Biochemist: The target is the bacterial large ribosomal subunit protein uL29, and the binder is a nanobody. Both chains are numbered sequentially from their first residue.
Target sequence: MKASELRVKNKEELEKELRELLKARISLSMQMATQQSTNTSEIKKVRRDIARVRTVIKEKESIE
Starting nanobody: QVQLVESGGGLVQPGGSLRLSCAASRSVSSFTQVGWYRQAPGKERESVASHLSGGRIVYADSVKGRFTISRDNAKNTVYLQMNSLKPEDTAVYYCTTDSRNEKRSSWGQGTQVTVSS

Predicted complex (target, then binder):
């Protein structure tokens, strides 16, 4: 997910995106704990996306 | 609560232009972000343009170069100039604003834009 795609979104949509990513992280962690998946690259991508969304949210809050 | 009222929608032929307006019940200079979303039948609502309070403007790739967001602080109005319209631009267009003092975004009622022969 590109930062440019996130920057066009409003506050409400960014918060929804963050919630969905946090749910995905939990789901992937459960899949790994039950040995249904060993794909560590997918959870790393979700973690990067979470960080990027939080960065964009903070960026918009600091604009004056 | 901020009230937002869109206008300027209508039926236009492909290649045509429309200018949407969004009148706000509060000064547009007080918003951290103003923007436009659209929702086509059977699709999720998507952002098309955003104007941040610091002056930064961002567009969705699908409309970049064709749409221009602007605002007029004296008239308390946000605009979306839509040029080179395509049938794919057919949707209900919503004005939306964010403010520092509110957790939720504010939304207008929407205005229909139809691009068809």
């Amino acid at each position: 997910m590109k930062a440019s795609e996130l920057r066009v979104k409003n506050k409400e949509e960014l918060e929804k995106e963050l919630r969905e990513l946090l749910k995905a992280r939990i789901s992937l962690s459960m899949q790994m704990a039950t040995q249904q998946s060993t794909n560590t690259s997918e959870i790393k991508k979700v973690r990067r996306d979470i960080a990027r969304v939080r960065t964009v949210i903070k960026e918009k809050e600091s604009i004056e | 609560q901020v009230q937002l009222v869109e206008s300027g929608g209508g039926l236009v032929q492909p290649g045509g232009s429309l200018r949407l307006s969004c009148a706000a019940s509060r000064s547009v200079s007080s918003f951290t972000q103003v923007g436009w979303y659209r929702q086509a039948p059977g699709k999720e609502r998507e952002s098309v343009a955003s104007h941040l309070s610091g002056g930064r403007i961002v567009y969705a790739d699908s409309v970049k170069g064709r749409f221009t967001i602007s605002r007029d602080n004296a008239k308390n109005t946000v605009y979306l100039q839509m040029n080179s319209l395509k049938p794919e631009d057919t949707a209900v267009y919503y004005c939306t604003t964010d403010s520092r003092n509110e957790k939720r975004s504010s939304w207008g009622q929407g205005t229909q834009v139809t691009v068809s022969s």
Where does the nanobody sit?

Structural biologist: It bridges two stretches of the target: Arg7 to Glu13, and the segment from Glu59 to Glu64 near the end of the chain. Charged side chains dominate, with Val8 and Ile63 as small greasy spots. From the nanobody, Gln33 in CDR1 hydrogen-bonds to target Lys9 and Lys60, while Ser50 and Val58 in CDR2 rest against target Val8. CDR3 lies along target Asn10, Lys11 and Glu12, and framework residues Tyr37, Ser47 and Trp107 add contacts. These structures, and every effect on binding we discuss, are a structure prediction model's presumably reasonable guesses; nothing here was measured.

Biochemist: Start in CDR3, with a mutant carrying S99W and R100Y. What happens when two aromatics go in side by side?

Structural biologist: Predicted affinity is much lower, so the starting design remains the running best. There, Ser99 hydrogen-bonds to target Lys11 through its backbone, and Arg100 forms a salt bridge with target Glu64. Tyr100 has no positive charge to offer that glutamate, which may contribute. The mutant's own placement is too uncertain to read its new contacts.

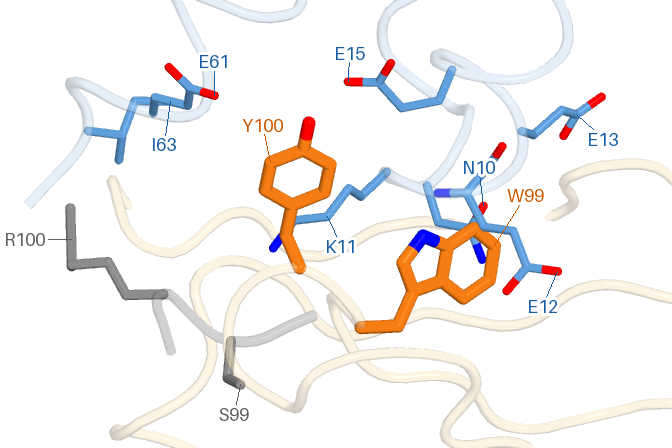
Close-up of S99W and R100Y laid onto the earlier design's pose, with the old side chains gray, the new ones orange, and target residues including Asn10, Lys11 and Glu61 blue. These views use one predicted model apiece and draw its polar contacts as dashes; the discussion ignores those that don't recur across predictions.

Biochemist: Suppose S99W stays but its partner is R104N, with Arg100 left alone?

Structural biologist: Predicted affinity is lower here too, though the drop is less severe. Arg104 only grazes target Glu12 in the running best, so little contact is at stake there. Trp99 is far bulkier than serine and may disturb the backbone contact with target Lys11, but the two swaps came together and the model gives no dependable pose.

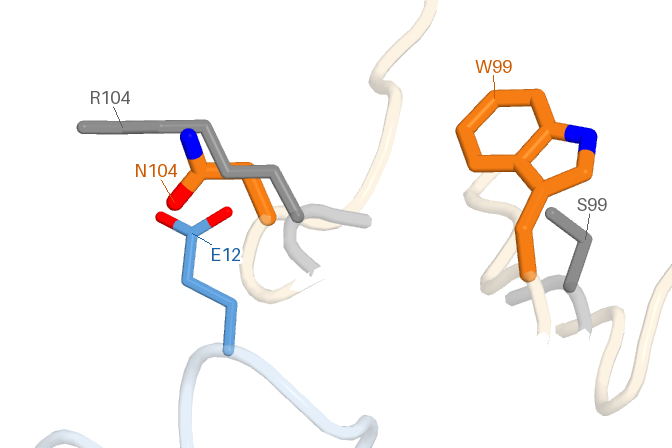
Close-up of S99W and R104N near target Glu12.

Biochemist: Next, S53P in CDR2 with D98E in CDR3. The second keeps the negative charge. Is that enough?

Structural biologist: It doesn't appear to be: the mutant has much lower predicted affinity. Asp98 lies against target Lys11 and its side chain hydrogen-bonds to that residue's backbone. Glutamate is longer, so it may not fit the same spot. Ser53 merely brushes target Ile63 and Glu64, yet Pro53 can't be cleared of blame, because the interface isn't confidently modelled.

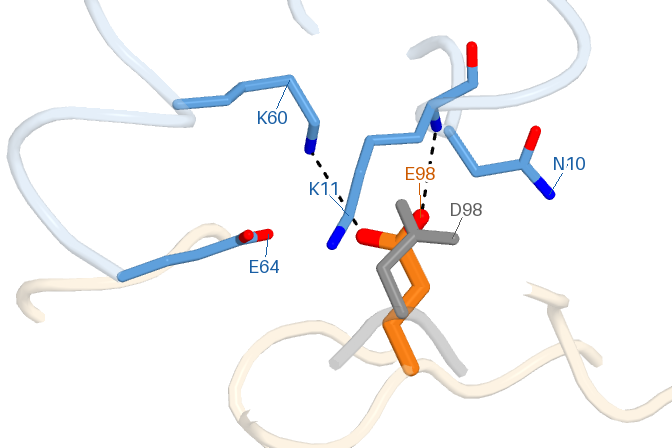
Close-up of D98E with target residues Asn10, Lys11, Lys60 and Glu64.

Biochemist: What about a triple mutant, S50I, R56W and D98Q?

Structural biologist: Much lower predicted affinity again. In the running best, Ser50 touches target Val8, and Arg56 pairs with target Glu59 while sitting uncomfortably near target Arg7, which has the same charge. Asp98 is the residue at target Lys11, and Gln98 is neutral, so a lost attraction to that lysine is one possible reason. With three swaps and no trustworthy pose, the damage can't be divided among them.

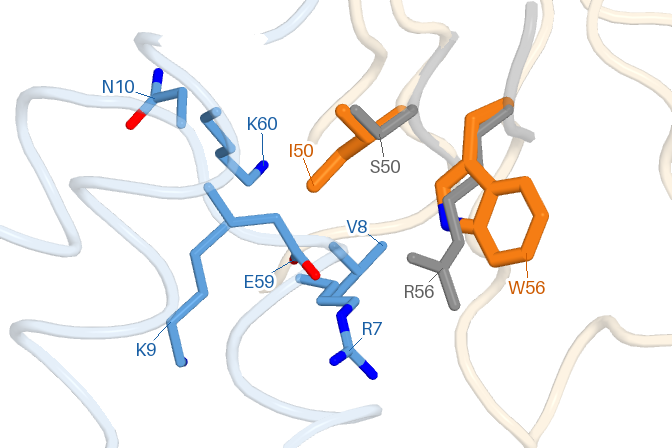
Close-up of S50I and R56W laid onto the earlier design's pose, with target residues including Arg7, Val8 and Glu59.

Biochemist: And S50N, L52I and D98E together? Those look milder.

Structural biologist: Mild on paper, but predicted affinity is much lower. Leu52 rests on target Ile63, and isoleucine is similarly greasy, so polarity doesn't explain a problem there. Glu98 is again longer than the aspartate it replaces, which may matter, although this mutant doesn't isolate it. The new contacts can't be read with confidence.

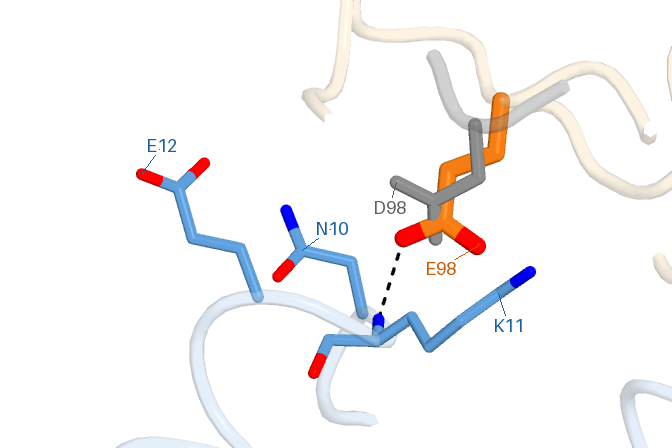
Close-up of D98E with target residues Asn10, Lys11 and Glu12.

Biochemist: Then S53R in CDR2 with S105N in CDR3. Arginine could reach the acidic end of the target, couldn't it?

Structural biologist: It could in principle, but this mutant has much lower predicted affinity. Ser105 hydrogen-bonds through its side chain to target Asn10 and to the backbone of target Glu12. Asparagine is also polar but larger, so a crowded fit is a plausible cause. Since the pose is unreliable, whether Arg53 helps or hurts stays open.

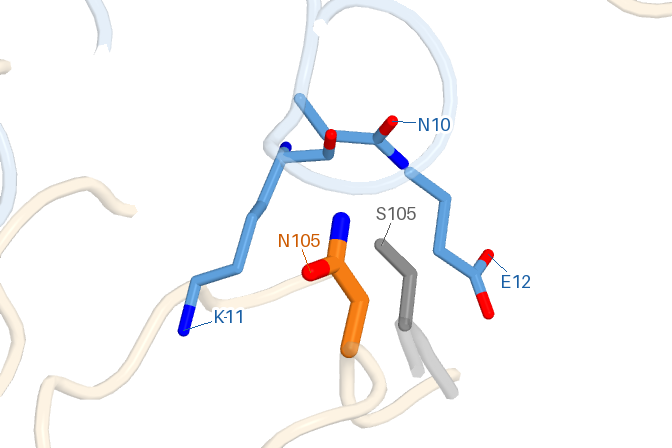
Close-up of S105N with target residues Asn10, Lys11 and Glu12.

Biochemist: Keep S53R, restore Ser105, and add L52E. Does a glutamate belong beside target Ile63?

Structural biologist: Predicted affinity is higher, and this mutant becomes the running best. Glu52 still touches target Ile63 but adds a salt bridge with target Lys60, despite having target Glu59 nearby. Arg53 replaces a glancing contact with a hydrogen bond to the backbone of target Glu64. Opposite charges at Lys60 probably help, though the swaps aren't separated. Elsewhere, the nanobody's Arg45 gains a salt bridge with target Glu13, while Tyr37 gives up its hydrogen bond to that glutamate.

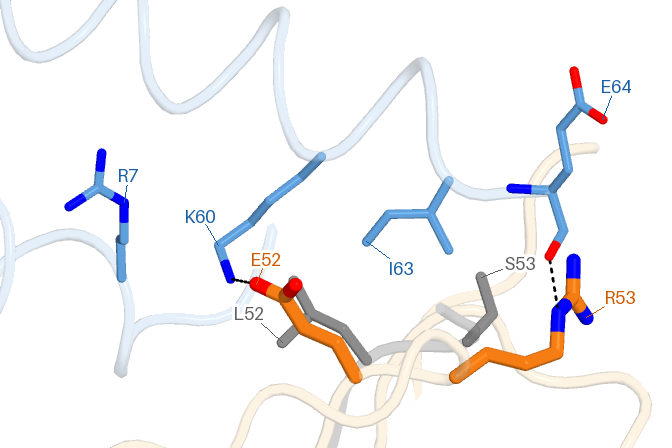
Close-up of L52E and S53R with target residues Arg7, Lys60, Ile63 and Glu64.

Biochemist: On that background, how do R104Y and S105H fare in CDR3?

Structural biologist: Much lower predicted affinity, so the pair is dropped. Arg104 makes only slight contact with target Lys11 and Glu12. Ser105 is busier, lying against target Asn10 and hydrogen-bonding to it and to the backbone of target Glu12. Histidine is much larger than serine and may not fit there, but no clear pose emerges to confirm that.

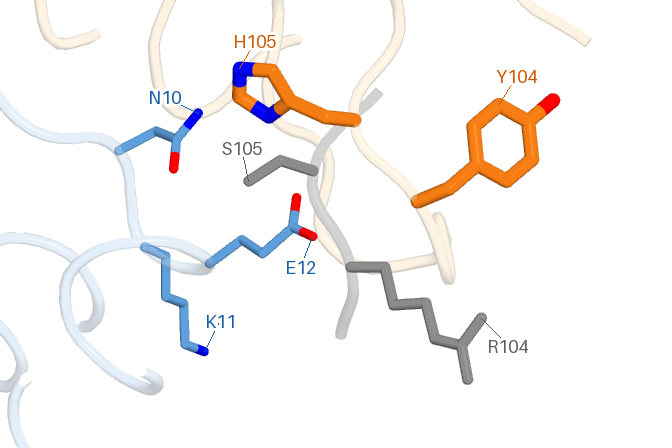
Close-up of R104Y and S105H with target residues Asn10, Lys11 and Glu12.

Biochemist: Back to CDR2: E52L returns the original leucine, and R56P removes an arginine. What now?

Structural biologist: Predicted affinity is much lower. This time the contacts are legible: Leu52 touches target Lys60 and Ile63 but can't form the salt bridge that Glu52 made with Lys60. Pro56 has no steady contact, whereas Arg56 paired with target Glu59. Lost charge pairing is a reasonable inference, shared between two swaps. A regained salt bridge from nanobody Arg100 to target Glu64 doesn't rescue the prediction.

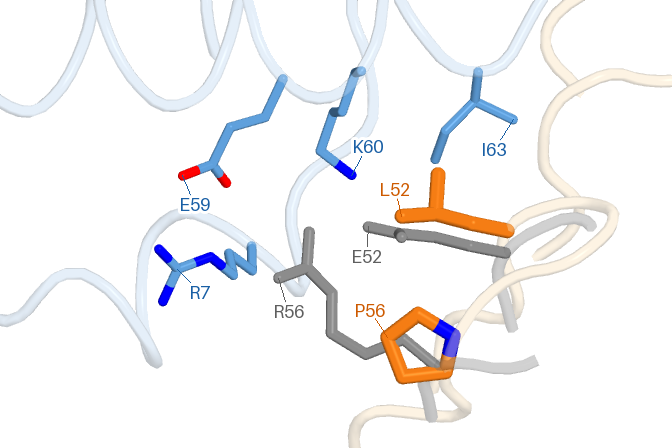
Close-up of E52L and R56P with target residues Arg7, Glu59, Lys60 and Ile63.

Biochemist: Would E52D with R56H be gentler, since Asp52 keeps the negative charge?

Structural biologist: No, predicted affinity is again much lower. Asp52 still touches target Ile63 but loses the salt bridge with target Lys60, perhaps because aspartate is shorter. His56 makes no steady contact, and Arg53 also loses its hydrogen bond to the backbone of target Glu64. The running best keeps Glu52 and Arg56.

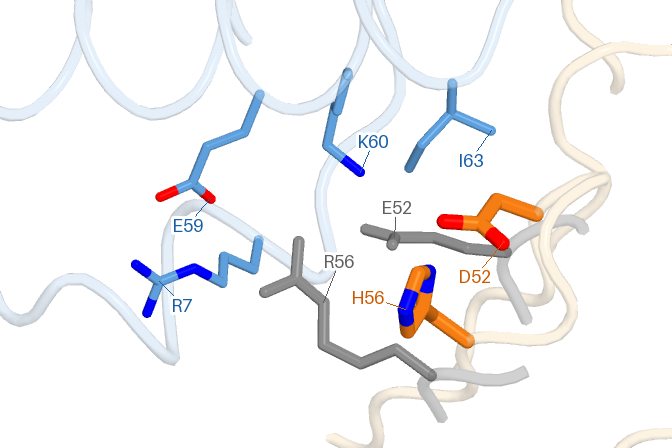
Close-up of E52D and R56H with target residues Arg7, Glu59, Lys60 and Ile63.

Biochemist: Now D98W with R104Q. Could a large aromatic make up for losing the aspartate?

Structural biologist: The prediction says not: affinity is much lower. Trp98 does lie against target Lys11 and Lys60, but the side-chain hydrogen bond from Asp98 to the backbone of Lys11 is gone. So are the backbone hydrogen bonds from nanobody Ser99 and Glu102 to the same lysine. Tryptophan's bulk may be what disturbs this stretch. Gln104 barely meets target Glu12, much as Arg104 did.

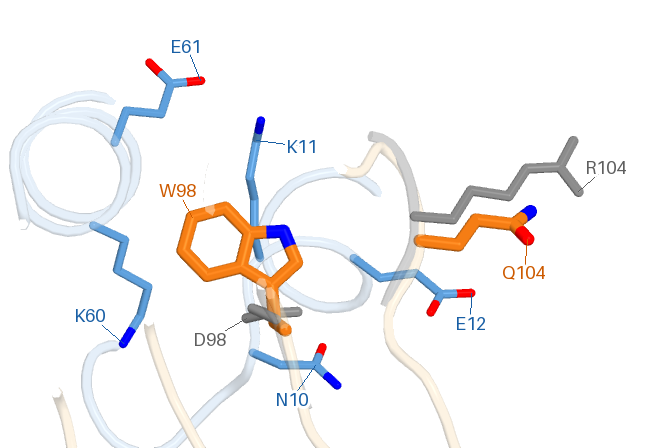
Close-up of D98W and R104Q with target residues including Asn10, Lys11 and Lys60.

Biochemist: Try T32E in CDR1 together with D98Y.

Structural biologist: Predicted affinity is much lower. Thr32 rests on target Ile63, and a charged glutamate is a poor match for that greasy side chain, which may be part of the trouble. Tyr98 also replaces the aspartate that engages target Lys11. The model can't place this interface reliably, so neither swap can be singled out.

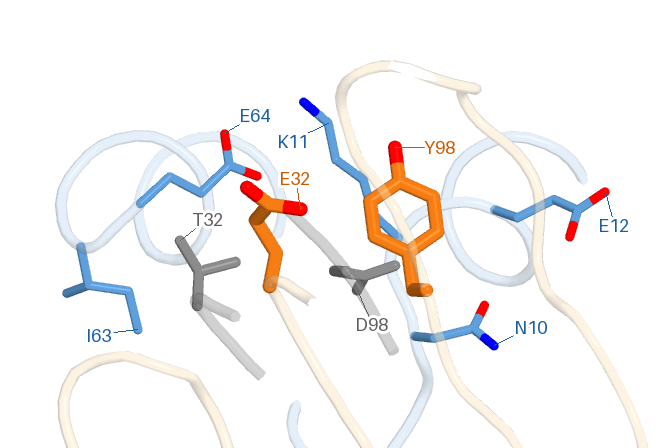
Close-up of T32E and D98Y with target residues including Lys11, Ile63 and Glu64.

Biochemist: Two greasy swaps in CDR2 next: S50W and R53L?

Structural biologist: These give much lower predicted affinity. Leu53 can't make the side-chain hydrogen bond that Arg53 has with the backbone of target Glu64, a likely handicap. Trp50 is a large replacement for a serine that merely rests on target Val8. Its effect can't be separated, and the mutant's pose is uncertain.

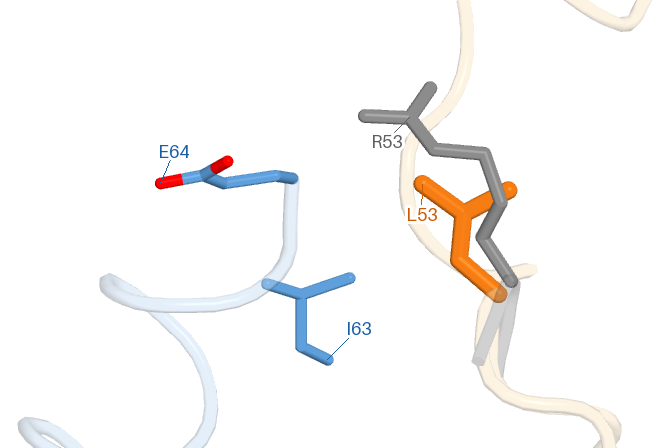
Close-up of R53L laid onto the earlier design's pose, with target residues Ile63 and Glu64.

Biochemist: And a trimming mutant: E52D, D98G and S105G?

Structural biologist: Much lower predicted affinity once more. Both glycines remove side chains that hydrogen-bond to the target: Asp98 to the backbone of Lys11, and Ser105 to Asn10 and the backbone of Glu12. That loss is a sensible suspect, with Asp52 as a possible accomplice. No reliable new pose is available to weigh them.

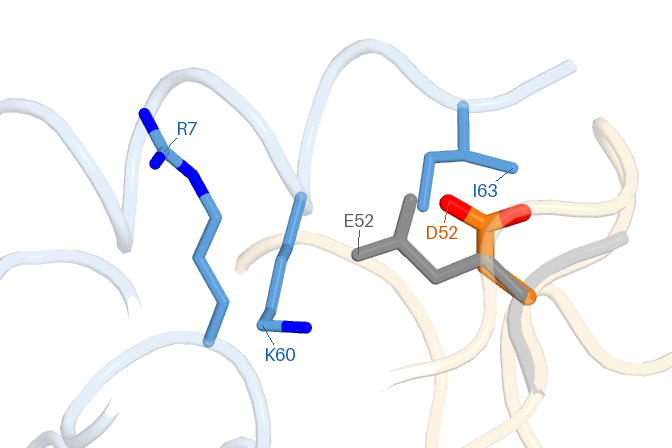
Close-up of E52D laid onto the earlier design's pose, with target residues Arg7, Lys60 and Ile63.

Biochemist: What about V58Y at the edge of CDR2, with R104G in CDR3?

Structural biologist: Predicted affinity is higher, and both swaps carry forward in the new running best. Val58 touched only target Val8, while Tyr58 covers target Arg7 as well. The larger aromatic surface probably helps, though R104G came along with it. Gly104 still grazes target Lys11. Notably, Arg56 loses its contact with target Arg7 and its salt bridge with target Glu59, yet the prediction improves.

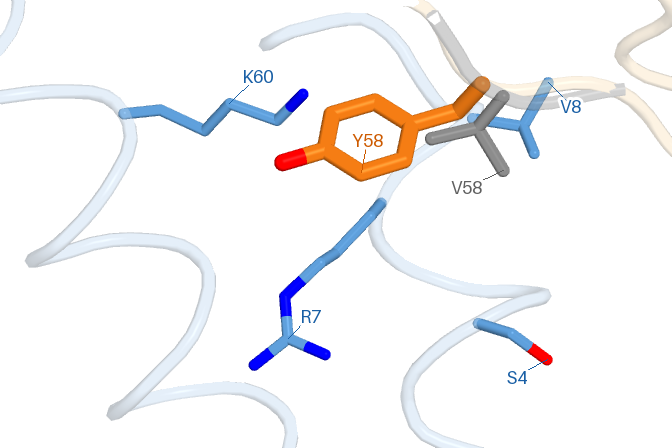
Close-up of V58Y with target residues Ser4, Arg7, Val8 and Lys60.

Biochemist: With Tyr58 and Gly104 in place, consider S50M, N101S and E102S.

Structural biologist: Predicted affinity is higher again, and this triple mutant becomes the running best. Met50 reaches target Val8 and Asn10, where Ser50 touched only Val8; its larger greasy side chain may account for some of the gain. Ser101 has no steady contact, just like Asn101. Ser102 keeps the hydrogen bond to target Lys11, which comes from its backbone. Tyr37 regains its hydrogen bond to target Glu13 as Arg45 loses its salt bridge there. Credit among the three swaps remains unresolved.

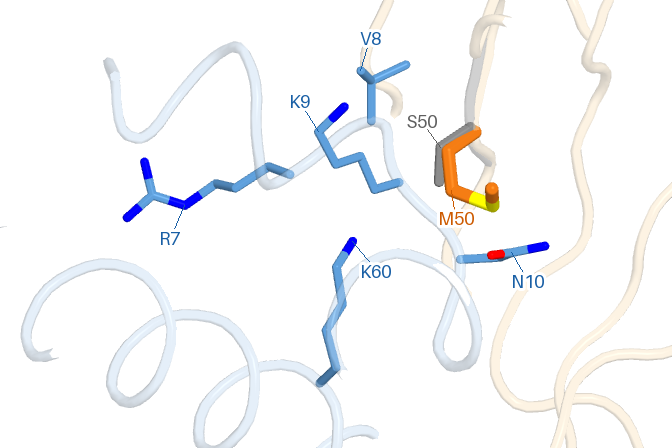
Close-up of S50M with target residues including Arg7, Val8, Asn10 and Lys60.

Biochemist: Now R100D with G104Q, which reverses one charge and restores a side chain at 104.

Structural biologist: Predicted affinity is much lower, and the running best is unchanged. Arg100 now hydrogen-bonds through its side chain to the backbone of target Ile63. Asp100 would put a negative charge near the target's acidic Glu61 and Glu64, a likely source of repulsion. Gln104 may contribute too, but its contacts can't be judged without a dependable pose.

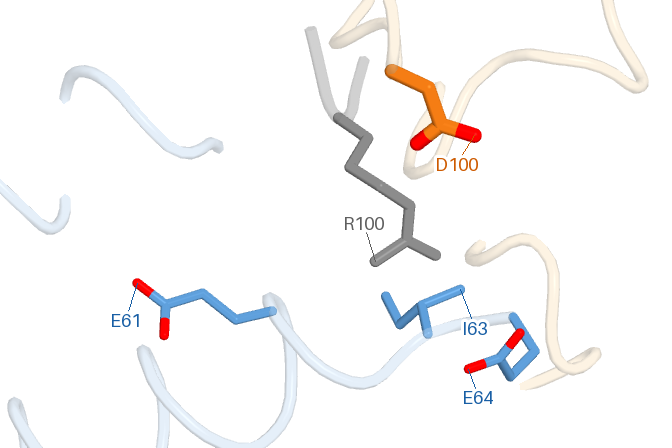
Close-up of R100D laid onto the earlier design's pose, with target residues Glu61, Ile63 and Glu64.

Biochemist: Finally, Q33L in CDR1 and S99Y in CDR3?

Structural biologist: Much lower predicted affinity. Gln33 hydrogen-bonds to target Lys60 and to the backbone of target Lys9, and leucine's side chain can do neither. That is a probable cause, but Tyr99 also puts bulk where Ser99 uses its backbone to hold target Lys11. The pose is too doubtful to apportion the loss.

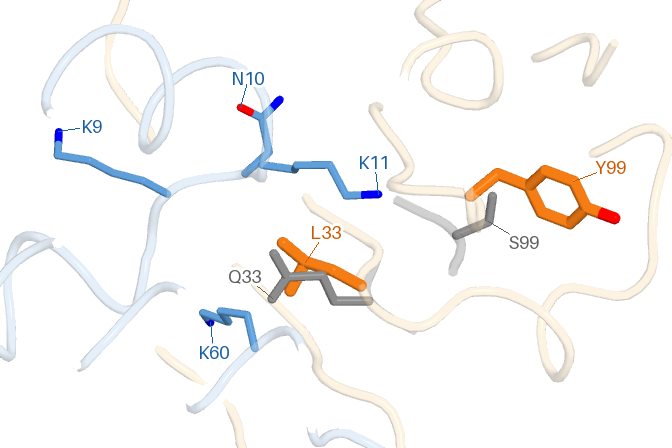
Close-up of Q33L and S99Y laid onto the earlier design's pose, with target residues Lys9, Asn10, Lys11 and Lys60.

Biochemist: So which design stands at the end?

Structural biologist: The mutant that added S50M, N101S and E102S is the overall best, with far higher predicted affinity than the start. It also carries L52E, S53R, V58Y and R104G.
Final nanobody: QVQLVESGGGLVQPGGSLRLSCAASRSVSSFTQVGWYRQAPGKERESVAMHERGGRIYYADSVKGRFTISRDNAKNTVYLQMNSLKPEDTAVYYCTTDSRSSKGSSWGQGTQVTVSS

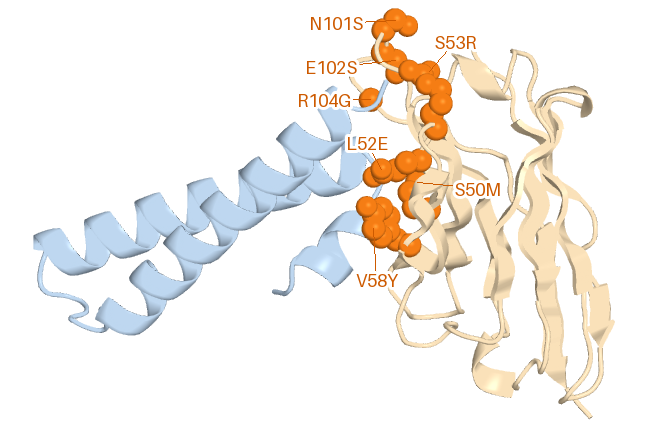
The whole final complex, with the target pale blue, the nanobody pale orange, and the side chains that differ from the start shown as orange spheres.

Biochemist: What does this target want from a binder?

Structural biologist: The predictions favor a charge-matched, polar interface with modest greasy patches. In CDR2, they favor glutamate at 52 for target Lys60, arginine at 53 for the backbone of Glu64, methionine at 50 over Val8 and Asn10, and tyrosine at 58 across Arg7 and Val8. Those gains came in combinations, so each position's share is unknown.

Biochemist: And CDR1 and CDR3?

Structural biologist: Keep Gln33 for target Lys9 and Lys60, and small Thr32 beside Ile63. In CDR3, keep Asp98 at target Lys11, a small residue at 99, Arg100 near the acidic end, and Ser105 at Asn10 and Glu12. Every replacement tried at these positions sits in a mutant with lower predicted affinity, though always alongside other swaps. Position 98 is the most consistent: glutamate, glutamine, tryptophan, tyrosine and glycine all appear only in losing mutants.

Biochemist: What should a designer avoid?

Structural biologist: Avoid bulky aromatics at 98 and 99, negative charge at 100, and shortening or neutralizing Glu52. Position 50 isn't simply hungry for grease, since isoleucine and tryptophan appear only in losing mutants. Arg56 is ambiguous: mutants replacing it do poorly, yet the best design keeps it without its earlier contacts. Position 104 touches little, and glycine is the only replacement there found in a winning mutant. The safest reading is to preserve the polar contacts to target Lys9, Lys11 and Lys60, then add surface around Val8.